Client: The target is a cupin type-2 domain-containing protein: MAVIKAADAPRFELPGIEFTGLAAPSRGSGGLCTWRISVAPGVDSAPHTLDEDEVFMVTAGALRVTPDGEELSAGDAVVVLAGDPIAVRNAGSEPATAYIAIRAGFTPKMADGTAVDTPPWAR

The starting binder is a nanobody: EVQLLESGGGEVQPGGSLRLSCAASGFTLSKYNNGWYRQAPGKQREWVSTITYSGRTDYAESVKGRFTISRDNAKNTLYLQMSSLRAEDTAVYYCATDKWEGLKNGAFWETYWGQGTLVTVKP

Predicted structure:
């Protein structure tokens, strides 16, 4: 059993997005990765894909997570299937937050097909 | 051209101290998130500590209060000050930087790892 307290969880930052790494292989989870994101207003990320299904669970604000997808609000969830594009957008005026779950060991790919390493919040 | 080079590992008695260094070349360390990980033989790589580009630090519960991550921007070097060392801290320690480039408000990066430096805490 591994308890990850939010106060002890690693944080990672990209411009406009803060990640809080929860479950991950380097933190005692062999099968699942989870993390929290906080997405600033105006963020519109470049698309990428993953080789595993990814679940987004929005907890605050409004967030689009696929290029042509529906905007999600607090309480909504979406499953983005392996190989389908992910692009995070907050078109609102307030931060949006969500929790994410995915199988451990996934590999992201950028739009040009370049594979990248497992994100630091999920390794 | 991008390199991370760890040093400072060695043998130490229980309760002792060591300072690990990770010298970066080919990029500016403080622009990105940096971290320390460790791996004991036959075990999965374990997260130890991270520092974000804005300077926020986080620690695994097992090392909190004993280890301190820091960065010297003038020397482009990441440190891990380890104190009150225990037998279970024996591992190869790796530094990592999660470089992001060419992204526009997105979550793209490339992870660079050092070669590792061995820390042995005698029984």

How does it sit?

Consultant: All the structures here are computer models, and the binding outcomes are predicted from them, not measured. Numbering runs sequentially along each chain, without an antibody scheme.

The binder's CDR1 and CDR2 loops lie along target residues Ala9 to Leu14, while its framework Trp47 rests against Pro10, Ser26 and Arg27. CDR3 covers target Leu14, Pro15 and the C-terminal stretch, where binder Asp98 forms a salt bridge with Arg123.

Client: The first trial is Tyr59→His/Ala107→Glu in the binder. What happens?

Consultant: Tyr59 in CDR2 grazes target Asp8, and Ala107 in CDR3 grazes Ser45. The variant is a better predicted binder and becomes the best design so far. His59 still only brushes Asp8, while Glu107 lightly touches target Leu14, Ser45, Ala46 and Met110. Its longer reach may help, but neither replacement can be credited alone.

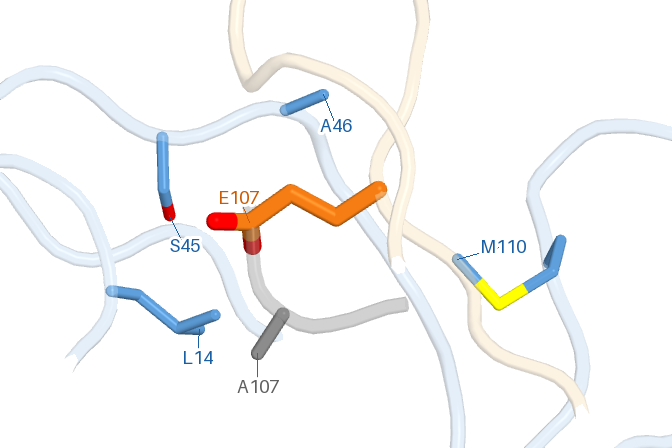
Ala107→Glu is shown near target Leu14, Ser45, Ala46 and Met110, with the old side chain gray, the new one orange and target residues blue. In every panel, a dashed line is a polar contact in that particular model; the text counts only contacts that most of the models share.

Client: Building on that, what about Thr52→Tyr/Phe108→Tyr?

Consultant: Thr52 in CDR2 hydrogen-bonds to target Glu13, and Phe108 in CDR3 lies against Met110 and Val116. The pair comes out far behind in the prediction and is dropped. No reliable binding arrangement emerges. A bulky ring may not fit at 52, or the added hydroxyl at 108 may suit its nonpolar neighbors poorly.

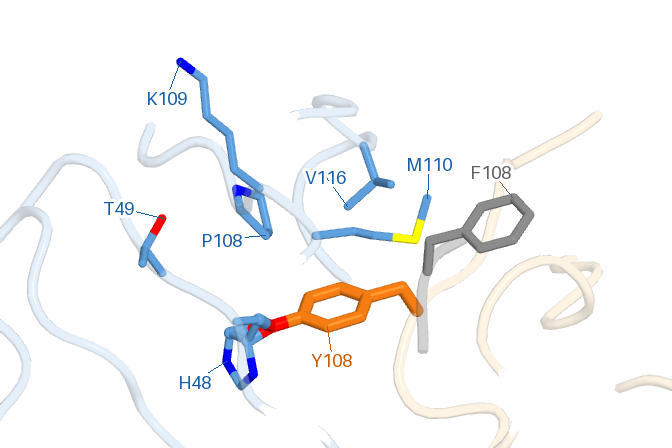
Phe108→Tyr is shown with target residues including His48, Met110 and Val116.

Client: And Arg56→Thr?

Consultant: Arg56 in CDR2 makes a salt bridge with target Glu18 and leans on Arg11, despite their shared positive charge. Replacing it is expected to hurt badly, so arginine stays. The variant cannot be placed with confidence. Arginine's reach and contacts probably outweigh the repulsion.

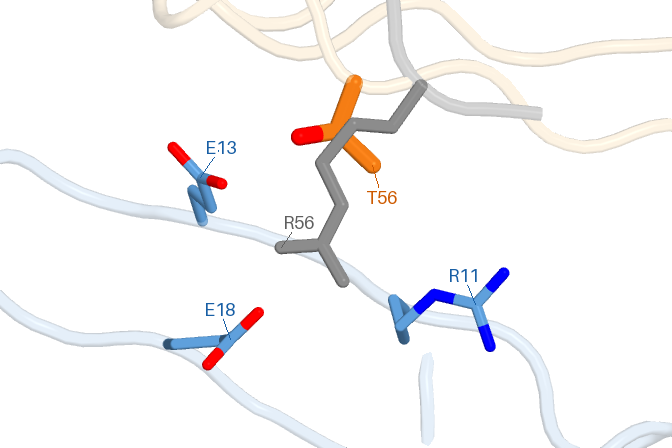
Arg56→Thr is shown with target Arg11, Glu13 and Glu18.

Client: How does Gly35→Ser/His59→Tyr fare?

Consultant: Gly35 in CDR1 has no consistent target contact, and His59 skims target Asp8. This is a poorer predicted binder and is set aside. Ser35 just reaches target Phe12, and Tyr59 skims Asp8 too. Such faint contacts don't explain the loss.

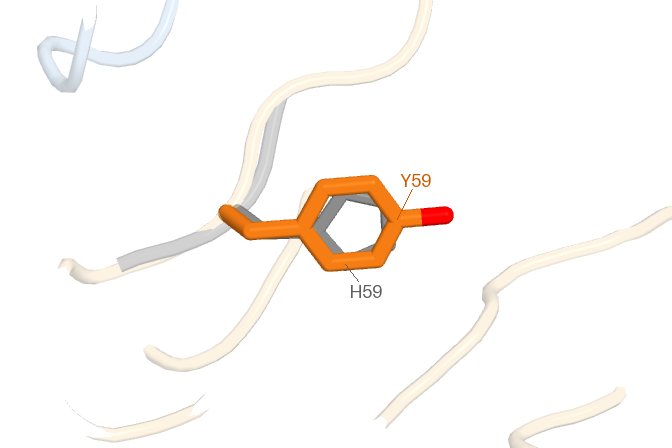
His59→Tyr is shown, with no target residue near enough to draw.

Client: What about Trp100→Val?

Consultant: Trp100 in CDR3 covers target Leu14 and Pro15. Valine comes out behind in the prediction, so tryptophan remains. Val100 keeps Leu14 but loses Pro15, suggesting that this nonpolar patch needs a broad side chain to span it.

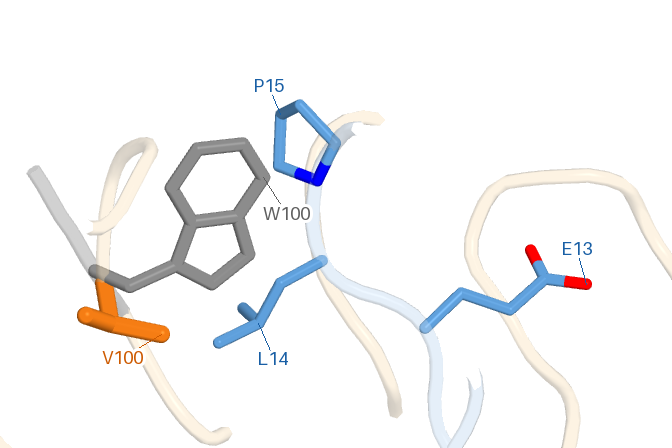
Trp100→Val is shown with target Glu13, Leu14 and Pro15.

Client: And Tyr53→Val/His59→Asn?

Consultant: Tyr53 in CDR2 rests on target Glu13 and Leu14, with His59 at the fringe by Asp8. The pair is expected to help, and gives the best design so far. Val53 hydrogen-bonds through its backbone to Glu13, while Asn59 stays marginal. Salt bridges from binder Arg56 to target Glu18 and binder Asp58 to target Arg11 disappear. The smaller residue at 53 may let the loop settle more favorably, though the replacements aren't separated.

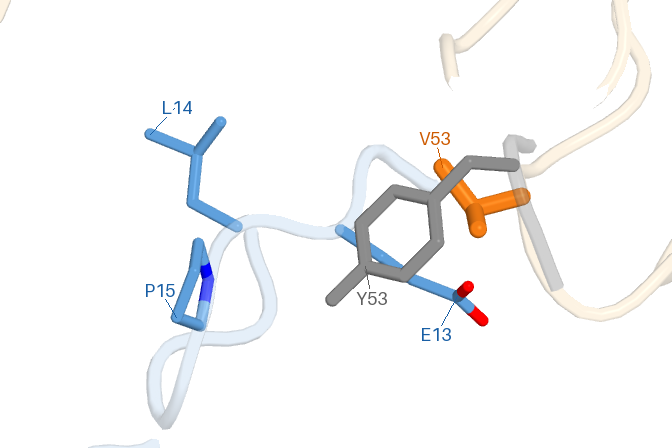
Tyr53→Val is shown with target Glu13, Leu14 and Pro15.

Client: From there, what does Thr50→Leu/Asn59→Gly do?

Consultant: Thr50 in CDR2 sits against target Pro10 and Phe12, while Asn59 hardly meets Asp8. The result is a much poorer predicted binder and isn't kept. Its placement is uncertain. Leucine might crowd a snug site, or glycine might loosen the backbone.

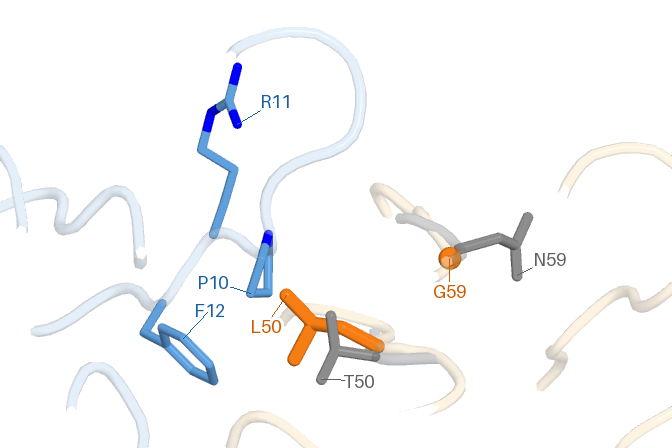
Thr50→Leu/Asn59→Gly is shown on the earlier design's pose, with target Pro10, Arg11 and Phe12.

Client: What about Asp58→Leu?

Consultant: Asp58 in CDR2 contacts target Ala9 and Pro10 and hydrogen-bonds to the backbone of Arg11. Leucine falls far behind in the prediction, so aspartate stays. The binder shifts: Leu58 meets target Arg27, and binder Asn33 leaves Phe12 and Glu13 for the backbone of Asp8. Leucine's side chain cannot accept a hydrogen bond, so an anchor that aligns the binder is probably lost.

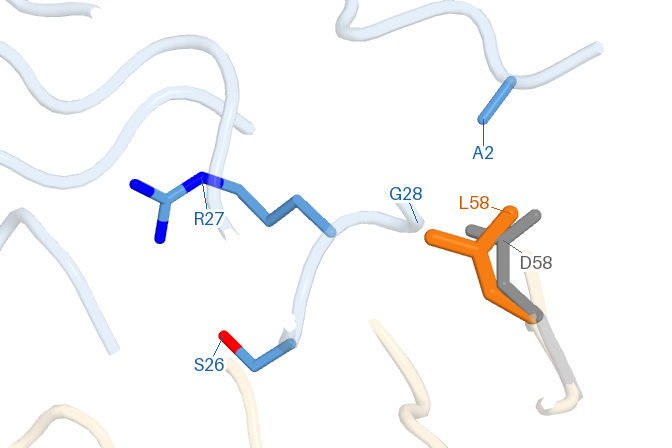
Asp58→Leu is shown with target Ala2, Ser26, Arg27 and Gly28.

Client: And Asp58→Phe/Glu107→Ile?

Consultant: Asp58 holds that same target backbone, and Glu107 brushes Ser45, Ala46 and Met110. This pair is expected to hurt greatly and is discarded. The binder again shifts, with Phe58 on target Ala2, Arg27 and Gly28, and Ile107 on Leu14 and Met110. The resemblance to Asp58→Leu suggests that new nonpolar contacts don't make up for losing aspartate.

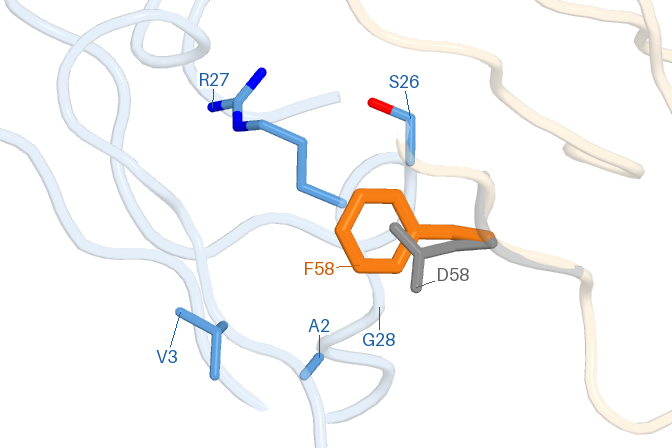
Asp58→Phe is shown with target Ala2, Val3, Ser26, Arg27 and Gly28.

Client: How about Asn33→Asp/Val53→Tyr?

Consultant: Asn33 in CDR1 touches target Phe12 and hydrogen-bonds to the backbone of Glu13, a residue that Val53's backbone also engages. The variant is a far poorer predicted binder and is dropped. It has no dependable pose. Tyr53 was compatible with earlier poses, so suspicion falls on Asp33, which loses asparagine's hydrogen-bond donor and brings negative charge near Glu13. It isn't tested alone, however.

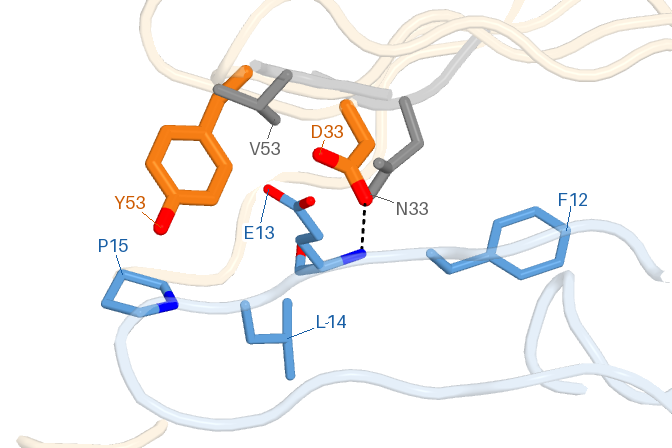
Asn33→Asp/Val53→Tyr is shown with target Phe12, Glu13, Leu14 and Pro15.

Client: What happens with Trp100→Tyr/Trp109→Leu?

Consultant: Trp100 lies on target Leu14 and Pro15, and Trp109, also in CDR3, nestles among Leu14, Val116, Pro119, Pro120 and Trp121. The prediction puts this far behind, so both tryptophans stay. No trustworthy complex results. Smaller side chains probably leave this hydrophobic surface poorly covered, though each one's share is unknown.

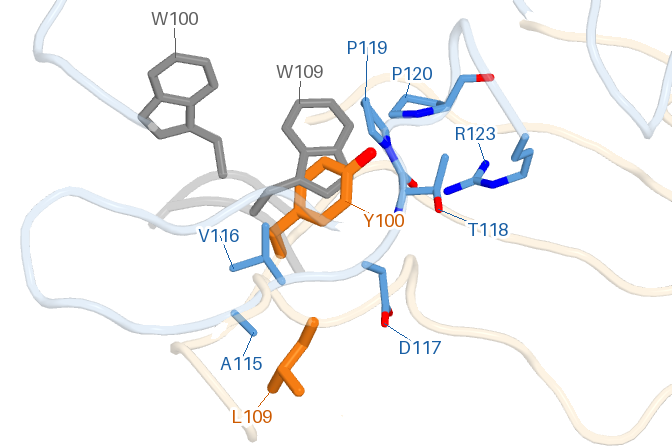
Trp100→Tyr/Trp109→Leu is shown on the earlier design's pose, with target residues including Val116, Pro119 and Pro120.

Client: And Thr50→Gly?

Consultant: Thr50 still rests on target Pro10 and Phe12. Removing its side chain is expected to hurt severely, so threonine is retained. The binder's position becomes unclear. Glycine presumably leaves a gap and adds flexibility. Together with the leucine-containing variant, this hints that the site prefers a compact side chain.

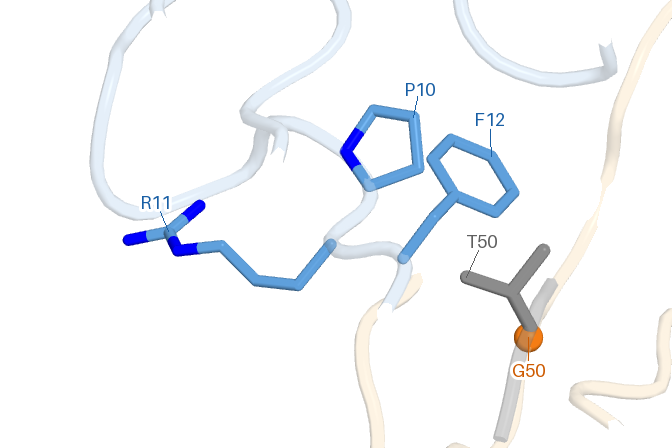
Thr50→Gly is shown on the earlier design's pose, with target Pro10, Arg11 and Phe12.

Client: What does Gly106→Phe do?

Consultant: Gly106 in CDR3 only grazes target Ala46. Phenylalanine comes out ahead in the prediction, making this the best design so far. Its ring settles against target Leu14, Phe19, His48 and Trp121, plausibly filling a largely hydrophobic hollow. Elsewhere, binder Lys104 gains a salt bridge with target Asp44, while binder Tyr37 loses its contact with Ser26 and its hydrogen bond to Arg123.

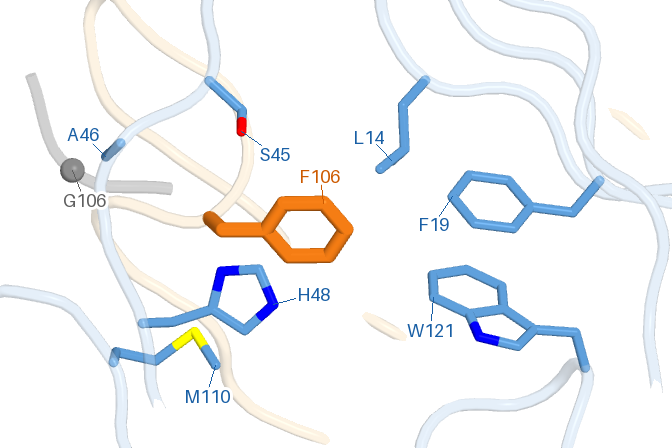
Gly106→Phe is shown with target residues including Leu14, Phe19, His48 and Trp121.

Client: On that design, what about Asn59→Tyr/Phe108→Pro?

Consultant: Asn59 brushes target Asp8, and Phe108 now only skims Asp112. This is a poorer predicted binder and isn't carried forward. Tyr59 remains peripheral, Pro108 meets target Thr114, and binder Trp100 trades Pro15 for Pro120 and Trp121. Proline may reshape CDR3, but tyrosine could contribute, since the earlier pair restoring Tyr59 also falls behind.

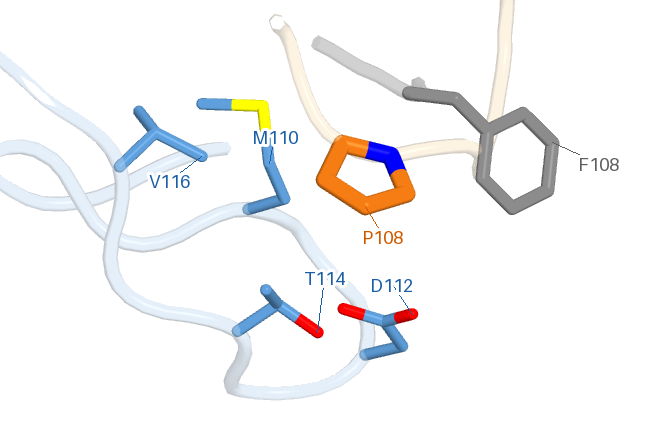
Phe108→Pro is shown with target Met110, Asp112, Thr114 and Val116.

Client: And Phe106→Val?

Consultant: Phe106 contacts target Leu14, Phe19, His48 and Trp121. Valine comes out about level in the prediction, so the best design so far keeps phenylalanine. Val106 retains only Leu14, but binder Asn105 picks up target Ser45, and binder Trp109 picks up Pro119. These adjustments may compensate, or a nonpolar contact with Leu14 may supply much of the benefit.

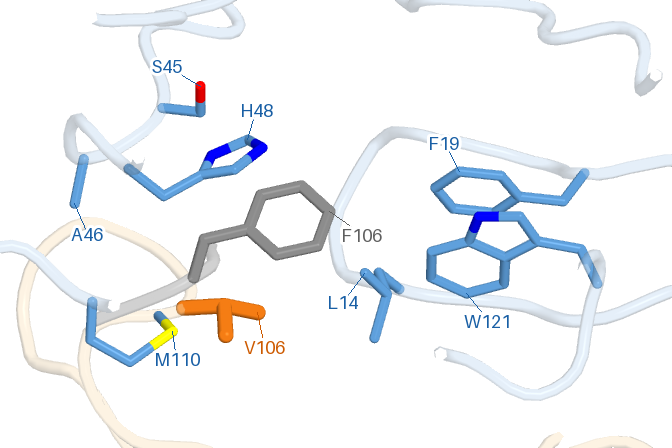
Phe106→Val is shown with target residues including Leu14, Phe19, His48 and Trp121.

Client: Which design is best overall?

Consultant: The one carrying Tyr53→Val/Tyr59→Asn/Gly106→Phe/Ala107→Glu. It is a far better predicted binder than the start, with a confidently modeled interface. Its sequence is: EVQLLESGGGEVQPGGSLRLSCAASGFTLSKYNNGWYRQAPGKQREWVSTITVSGRTDNAESVKGRFTISRDNAKNTLYLQMSSLRAEDTAVYYCATDKWEGLKNFEFWETYWGQGTLVTVKP

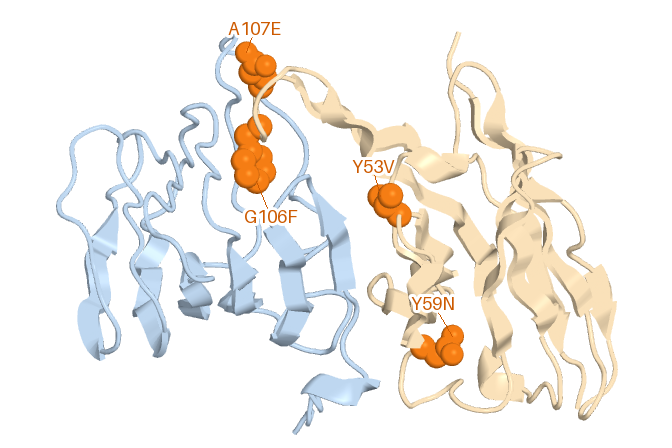
The whole final complex is shown, target pale blue and binder pale orange, with side chains that differ from the start as orange spheres.

Client: So what does this target want from a binder?

Consultant: Along target Ala9 to Glu13, the predictions favor precise hydrogen bonding and a close fit: binder Asp58 holding the backbone, compact Thr50 against Pro10 and Phe12, and long Arg56 beside Arg11. Small polar Asn33 and Thr52 also appear useful, though their evidence comes from paired replacements.

Around target Leu14 and Trp121, they favor hydrophobic cover from CDR3: tryptophan at 100, probably also at 109, and phenylalanine or valine at 106. Binder Val53, Asn59 and Glu107 are supported only in combination, while Trp47 and Asp98 make contacts that no trial tests.

The predictions argue against nonpolar residues at 58, stripping the side chain from 50, shortening 56 to threonine or shrinking the CDR3 tryptophans, and more tentatively against negative charge at 33 and proline at 108.